Biochemist: The target is mouse NFAT activation molecule 1, Ig-like V-type domain: LPIMVSLANTDVFFSCRIEDFTRLQRDLPVKLFHTDIHGRRRWEKQINCQHRPGMENHTRDCMVKLSQANTSATGIYYFIVEGEETYQSDGVVILVR

The starting antibody Fv, numbered sequentially along each chain, is: VH: QVQLQESGPGLVKPSETLSLTCTVSGFFVLIADLHWVRQAPGKGLEWLGVIDFNEKTYYNTPFTSRLTISVDTSKNQFSLKLSSVTAADTAVYYCARNLFPRSDHWGQGTLVTVSS VL: EIVLTQSPDFQSVTPKEKVTITCRASQSVGTALHWYQQKPDQSPKLLIKHASTLESGIPSRFSGSGSGTDFTLTINSLEAEDAATYYCQQRKSKRATFGQGTKLEIK

Computed backbone of the complex, before any changes:
Amino acid sequence: LPIMVSLANTDVFFSCRIEDFTRLQRDLPVKLFHTDIHGRRRWEKQINCQHRPGMENHTRDCMVKLSQANTSATGIYYFIVEGEETYQSDGVVILVR
Amino acid sequence: QVQLQESGPGLVKPSETLSLTCTVSGFFVLIADLHWVRQAPGKGLEWLGVIDFNEKTYYNTPFTSRLTISVDTSKNQFSLKLSSVTAADTAVYYCARNLFPRSDHWGQGTLVTVSS
Amino acid sequence: EIVLTQSPDFQSVTPKEKVTITCRASQSVGTALHWYQQKPDQSPKLLIKHASTLESGIPSRFSGSGSGTDFTLTINSLEAEDAATYYCQQRKSKRATFGQGTKLEIK
């Protein structure tokens, strides 16, 4: 898993490109899941993602900003789409120190 | 490396509860759809059920009253309990993770025999 | 419940020939239909996902087609190592089912 290290009380940015394999999936909401380093679910929220300009309707770019992150933002972040089948990204490890 | 490994007793008496555990590594159980599948000797694959990343369970209809799938996040494991077993429940049991768009990952399977 | 019916149940085939296996669903599964290969004493191995997408590492002689209720797995030039049992699987709406399987043997 890629690991990103950040300082406390700074903004943290990360992103994911999601491949939408069907027309129905491309309009489904994307959820961001945050877990602690032991895999326990901390929170989830719906995020907005942009269809790529000049690209076919097969991908979305999801950009995430964690404003003024503290150590509680440390953990693993996953992007999930609940369509006919569940799409799940690889995890991104964020370490805030 | 994603790995799944089934474990549990290989012999279970009729009418008792079959209990299996799948230990996973390379991912966390609460972030995946996790399935149990079985195969009786000489027979085809039979889907038993799934616990999804929201901890919701979906069971194959004939098993709804007998089957429980659960997760233990502290051990990174998920489990199968099948109550009131008979000889018809003798099978190789597989645990599996399916992650669209990535590859499937399956355990190697474990044979459970239901016999007096 | 979505029932998947494969055809044929069994086929004895000559190397280098083309093999076609069909899977029919009792109701539409869109493209949530997958194909597995299983050799004796092994776990199932994913070949084709989402009806037509070849899984990484699978030889290009395998292909899949279809949507909705009618699906086909094709092996364009059969090799001896392809002797196995093949299953279709649907995973629409979290619930999965498997077809009954198609056993291929080498003549």

Structural biologist: All structures and binding outcomes here are computed predictions, not measurements.

Biochemist: How does the first candidate fare, with heavy-chain H:Phe53Asp and H:Arg102Ser, and light-chain L:Ser93Val?

Structural biologist: Computed binding goes down sharply. Originally, H:Phe53 rests against target Phe33, Ile80, Glu82 and Thr86, H:Arg102 forms a salt bridge with target Asp90, and L:Ser93 shares a backbone hydrogen bond with target Glu84. The candidate cannot be placed reliably, but it plausibly sacrifices both hydrophobic packing and a charge pair.

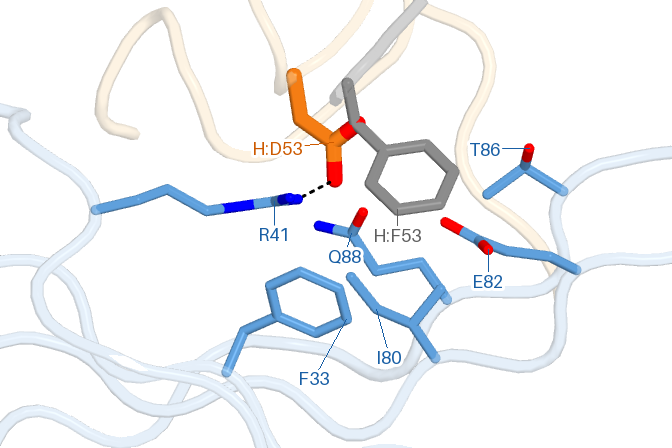
H:Phe53Asp near target Phe33, Ile80 and Glu82, with the old side chain gray, the new one orange and target residues blue. Each close-up shows one of several predicted models, with close polar atoms joined by dashes; the text follows the consensus of the predictions, so the two can differ.

Biochemist: What about H:Phe100Met with L:Arg91Leu?

Structural biologist: That pair is predicted to bind worse. H:Phe100 lies against target Phe21 and Tyr87, while L:Arg91 pairs with target Glu85. The new contacts are uncertain, though methionine lacks the ring and leucine the charge that seem to suit those partners.

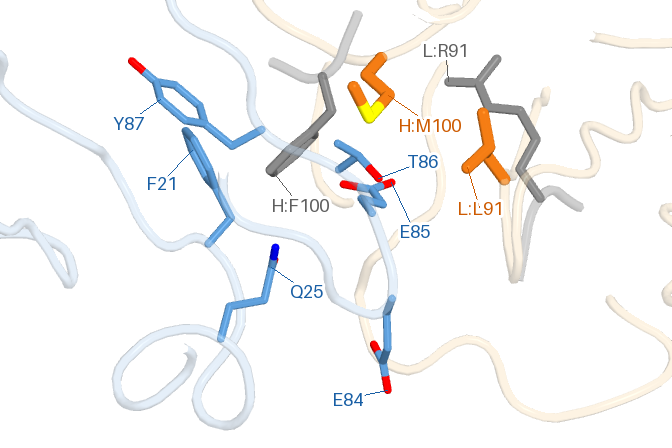
H:Phe100Met and L:Arg91Leu with target Phe21, Glu85 and Tyr87.

Biochemist: And H:Pro101Asp, L:Thr31Arg and L:His50Ser?

Structural biologist: Together they are predicted to be very harmful. H:Pro101 sits against target Phe21 and Tyr87, L:Thr31 grazes target Thr22 and Glu84, and L:His50 hydrogen-bonds to target Glu85. No dependable structure emerges; a carboxylate beside the aromatic patch may be one cost.

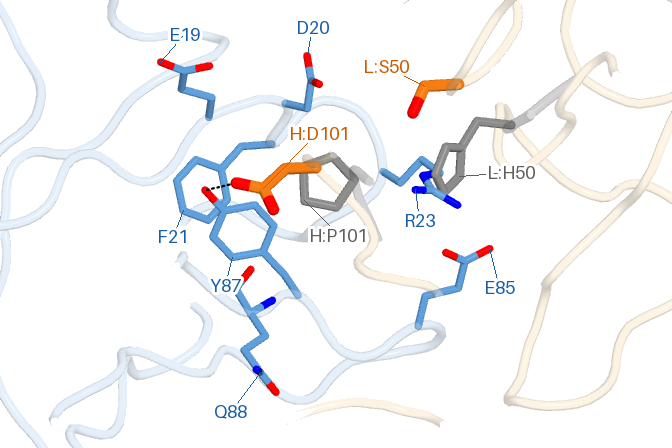
H:Pro101Asp and L:His50Ser with target Phe21, Glu85 and Tyr87.

Biochemist: What do H:Asp33Ser and L:Thr31Tyr do?

Structural biologist: Computed binding stays about level. The serine loses a faint contact with target Thr86, and the tyrosine only brushes target Thr22. L:Lys92 gains a salt bridge to target Glu84, without evident net benefit.

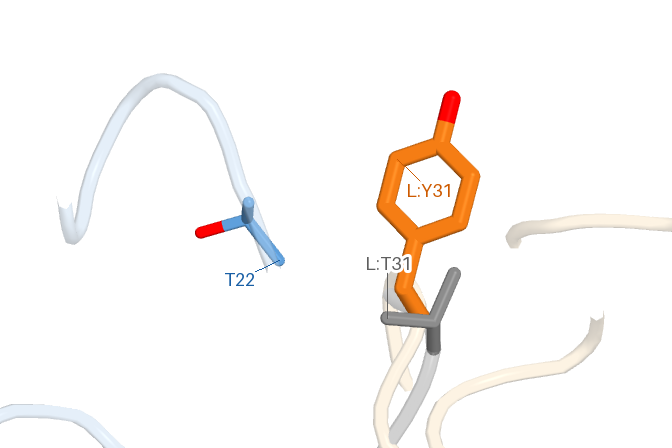
L:Thr31Tyr beside target Thr22.

Biochemist: And L:Gly30Pro, in CDR-L1?

Structural biologist: It is predicted to be harmless. Proline settles against target Glu84, which glycine scarcely reaches, but brings no advantage and is not kept.

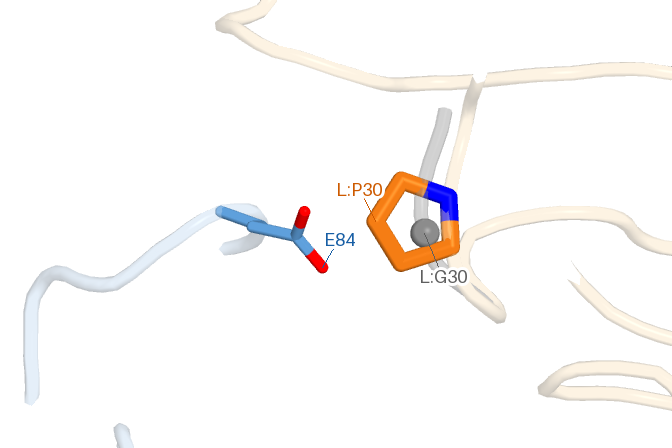
L:Gly30Pro beside target Glu84.

Biochemist: How about H:Leu99Ile and H:Arg102Tyr, in CDR-H3?

Structural biologist: This candidate is predicted to bind more weakly. The original residues contact target Gln88 and Asp90, respectively. The new arrangement is unclear, but neutral tyrosine cannot reproduce the salt bridge, which may contribute.

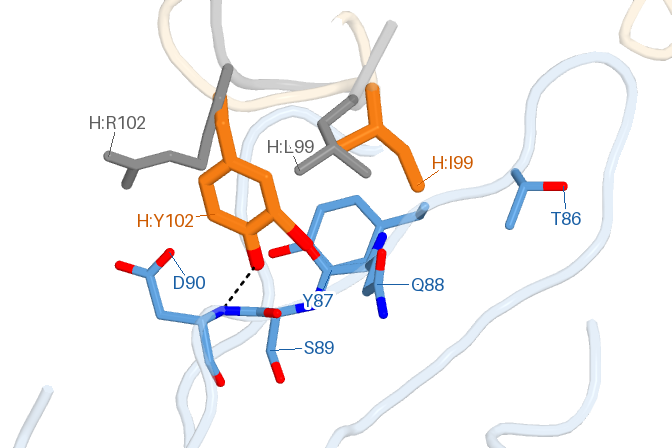
H:Leu99Ile and H:Arg102Tyr with target Gln88 and Asp90.

Biochemist: What happens with H:Phe100Tyr and L:Lys94Tyr?

Structural biologist: Computed binding goes down steeply, with no trustworthy pose. The added hydroxyl at H:100 might fit poorly by target Phe21 and Tyr87, or losing the hydrogen bond from L:Lys94 to target Thr86 might matter.

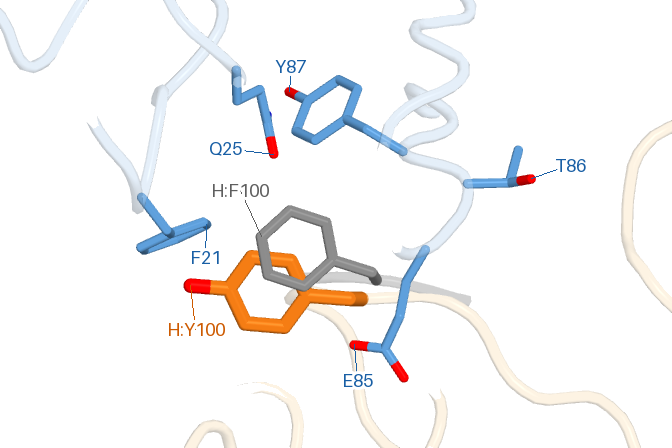
H:Phe100Tyr laid onto the earlier design's pose, near target Phe21 and Tyr87.

Biochemist: And H:Ile31Leu, in CDR-H1?

Structural biologist: Predicted binding is essentially unchanged. Both isomers lean on target Tyr78 and make a backbone hydrogen bond to target Gln88. Isoleucine stays.

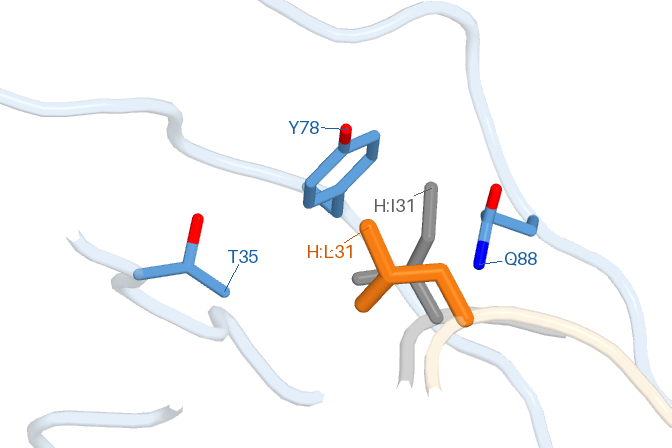
H:Ile31Leu with target Tyr78 and Gln88.

Biochemist: What about H:Phe53Asn with L:Thr31Ile?

Structural biologist: They are predicted to be harmful. The new contacts cannot be trusted, but since L:Thr31 hardly meets the target, losing the ring against target Phe33 and Ile80 is a possible cause.

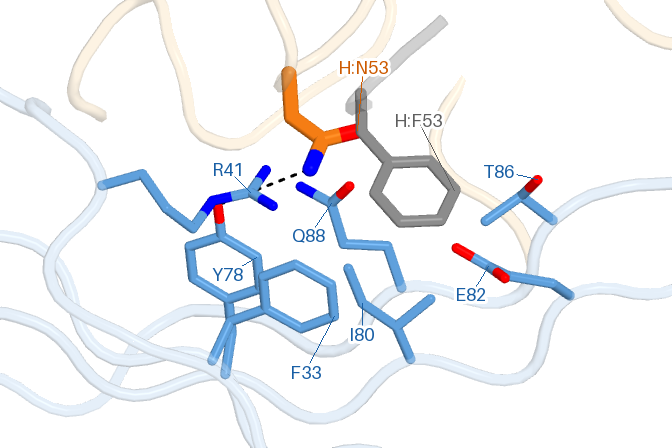
H:Phe53Asn with target Phe33 and Ile80.

Biochemist: And H:Leu30Trp?

Structural biologist: Computed binding goes up greatly, so this replaces the start as the best design so far. Leucine merely skims target Gly39, whereas tryptophan covers target Thr35, Ile37, His38, Gly39 and Ile76 and hydrogen-bonds to Thr35. The broad indole apparently fills unused surface. Its CDR-H1 neighbours H:Phe28 and H:Ile31 also gain contact with target Leu1.

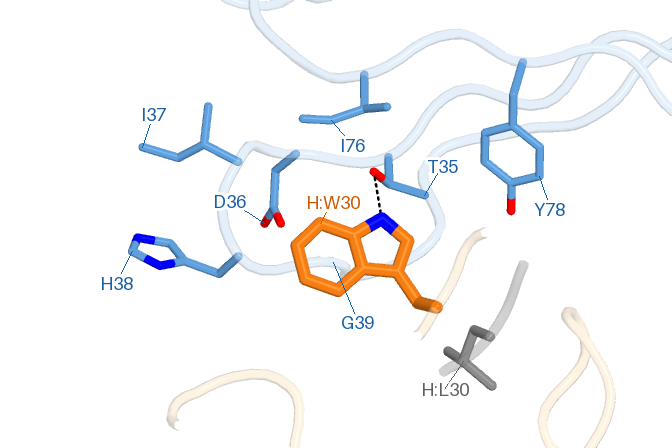
H:Leu30Trp with target Thr35, Ile37, His38, Gly39 and Ile76.

Biochemist: What does L:His34Lys do on that background?

Structural biologist: It is predicted to bind much more weakly. Histidine hydrogen-bonds to target Glu85; lysine hardly reaches it, and L:Arg91 loses its salt bridge there too. Geometry seems to matter more than added positive charge.

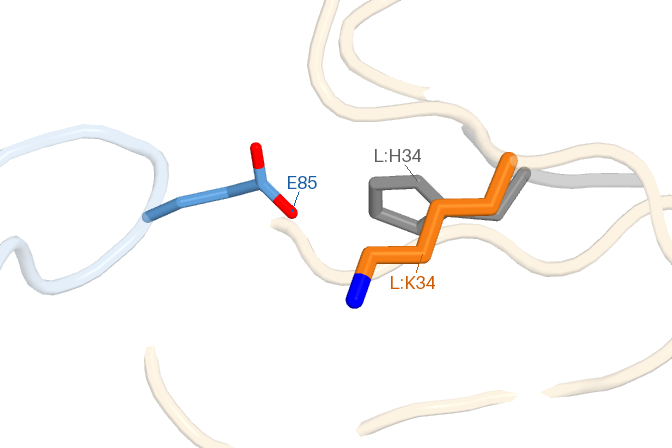
L:His34Lys beside target Glu85.

Biochemist: And H:Phe53Leu, H:Arg102Ala and L:Lys94Arg?

Structural biologist: Computed binding goes far down. L:Lys94 has only glancing contacts with target Glu82 and Thr86 here, while the other mutations remove the ring beside target Phe33 and the charge facing target Asp90. Either loss could matter, but the candidate's placement is uncertain.

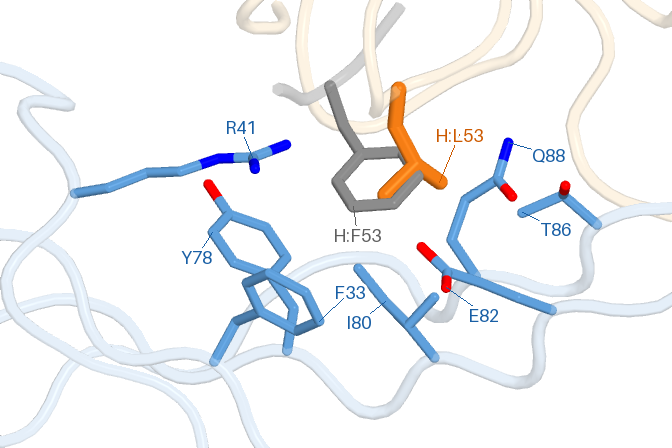
H:Phe53Leu with target Phe33, Ile80 and Thr86.

Biochemist: How about H:Phe53Tyr, H:Asn98Lys and H:Leu99Gln?

Structural biologist: This candidate is predicted to bind more tightly and becomes the best design so far. Tyrosine preserves the ring's packing in CDR-H2 and adds a hydrogen bond to target Glu82. H:Lys98 brushes target Gln88, where asparagine has no stable contact, and H:Gln99 trades packing on Gln88 for a hydrogen bond to target Asp90. Donors plausibly suit these acids, though no single mutation can take the credit.

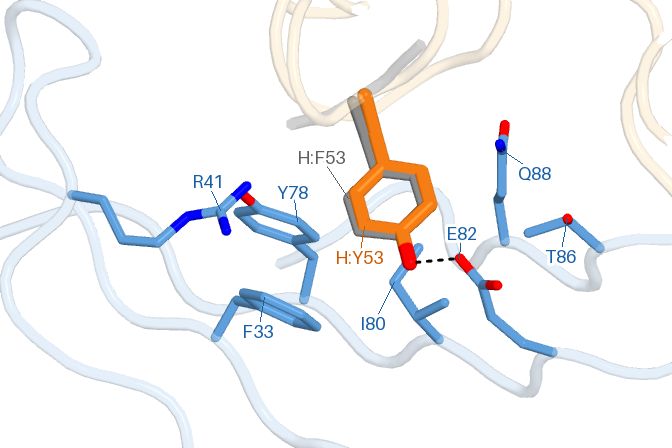
H:Phe53Tyr with target Phe33, Ile80 and Glu82.

Biochemist: What about L:Val29Tyr, L:Gly30Ser and L:Ser93Gly?

Structural biologist: They are predicted to be harmless, but are not carried forward. L:Tyr29 loses a marginal contact with target Glu84, and L:Ser30 retains one. L:Gly93 keeps the backbone hydrogen bond to that residue, which needs no side chain.

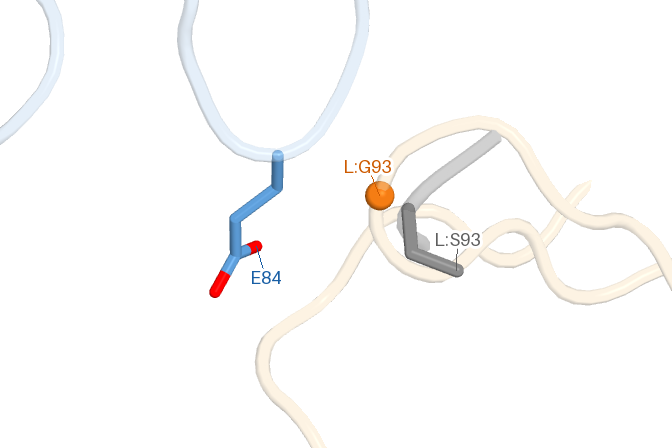
L:Ser93Gly beside target Glu84.

Biochemist: And H:Gly26Asn, H:Arg97Lys and L:His50Trp?

Structural biologist: The combination is predicted to bind far worse. Asparagine loses a slight touch on target Leu1, and lysine fails to keep arginine's salt bridge to target Asp90. Tryptophan meets target Phe21 and Glu85 instead of Phe21 and Thr22. The lost bridge or the added bulk may be responsible.

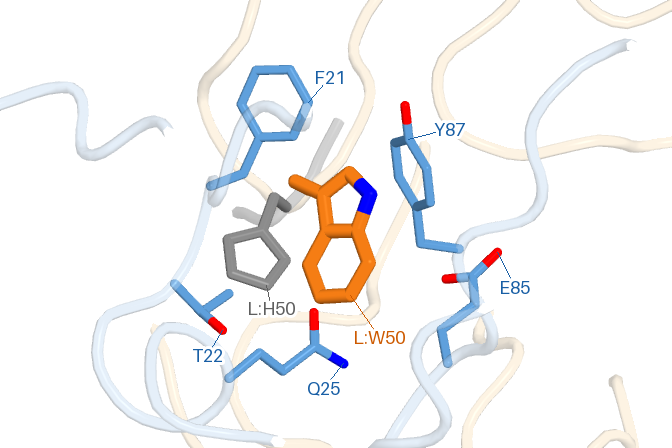
L:His50Trp with target Phe21, Thr22 and Glu85.

Biochemist: What do H:Lys98Phe and L:Ser93Arg do?

Structural biologist: They are predicted to be helpful, giving a new best design so far. H:Phe98 replaces a faint contact with a backbone hydrogen bond to target Gln88, while L:Arg93 keeps the backbone bond to target Glu84. H:Arg97 and L:Lys94 gain hydrogen bonds to target Gln88 and Thr86, respectively, although H:Asp33 loses one to Gln88. The loops may settle differently; the contacts do not explain what the new side chains themselves add.

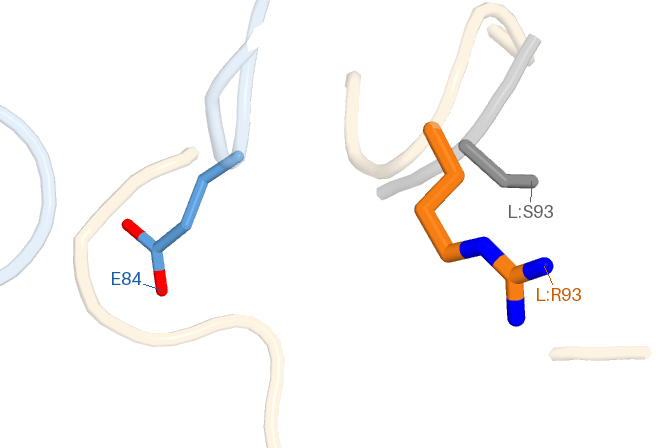
L:Ser93Arg beside target Glu84.

Biochemist: And H:Phe28Tyr, H:Trp30Tyr and L:Arg91Asn?

Structural biologist: Computed binding goes down sharply. H:Tyr28 loses target Val93, and the smaller ring of H:Tyr30 gives up target Ile37, His38 and the hydrogen bond to Thr35. L:Asn91 adds a hydrogen bond to target Glu85, but CDR-H3 sheds contacts with target Gln88 and Phe21. These losses probably outweigh that gain.

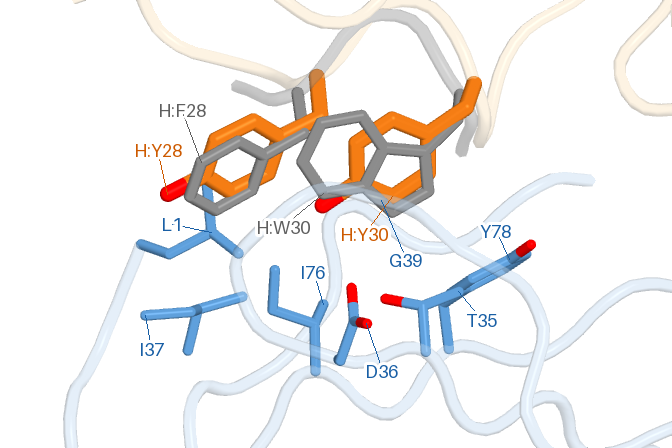
H:Trp30Tyr and H:Phe28Tyr with target Leu1, Thr35, Ile37 and Ile76.

Biochemist: Which design is best overall?

Structural biologist: The one carrying H:Leu30Trp, H:Phe53Tyr, H:Asn98Phe, H:Leu99Gln and L:Ser93Arg relative to the start. It is predicted to bind far better, with a confidently modelled interface: VH: QVQLQESGPGLVKPSETLSLTCTVSGFFVWIADLHWVRQAPGKGLEWLGVIDYNEKTYYNTPFTSRLTISVDTSKNQFSLKLSSVTAADTAVYYCARFQFPRSDHWGQGTLVTVSS VL: EIVLTQSPDFQSVTPKEKVTITCRASQSVGTALHWYQQKPDQSPKLLIKHASTLESGIPSRFSGSGSGTDFTLTINSLEAEDAATYYCQQRKRKRATFGQGTKLEIK

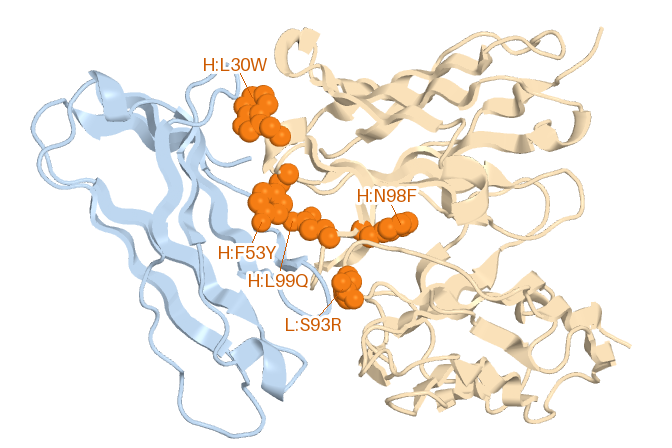
The final complex, with the target pale blue, the binder pale orange and side chains differing from the start as orange spheres.

Biochemist: So what does this target want from a binder?

Structural biologist: The predictions favor aromatic anchors: tryptophan at H:30 over target Thr35 and the adjoining loop, tyrosine or phenylalanine at H:53 against target Phe33 and Ile80, and H:Phe100 with H:Pro101 against target Phe21 and Tyr87. Only the tryptophan's benefit is isolated by a single mutation.

They also favor backbone hydrogen bonds to target Gln88 and Glu84, and well-placed partners for the target's acids: H:Arg102 and H:Gln99 for Asp90, L:His34 for Glu85, and H:Tyr53 and L:Lys94 for Glu82. L:30 and L:93 tolerate some variety.

They argue against lysine at L:34 and, less certainly because those mutations come in groups, against shrinking H:Trp30, removing the ring at H:53, or replacing H:Arg97, H:Phe100, H:Pro101, H:Arg102, L:His50 or L:Arg91.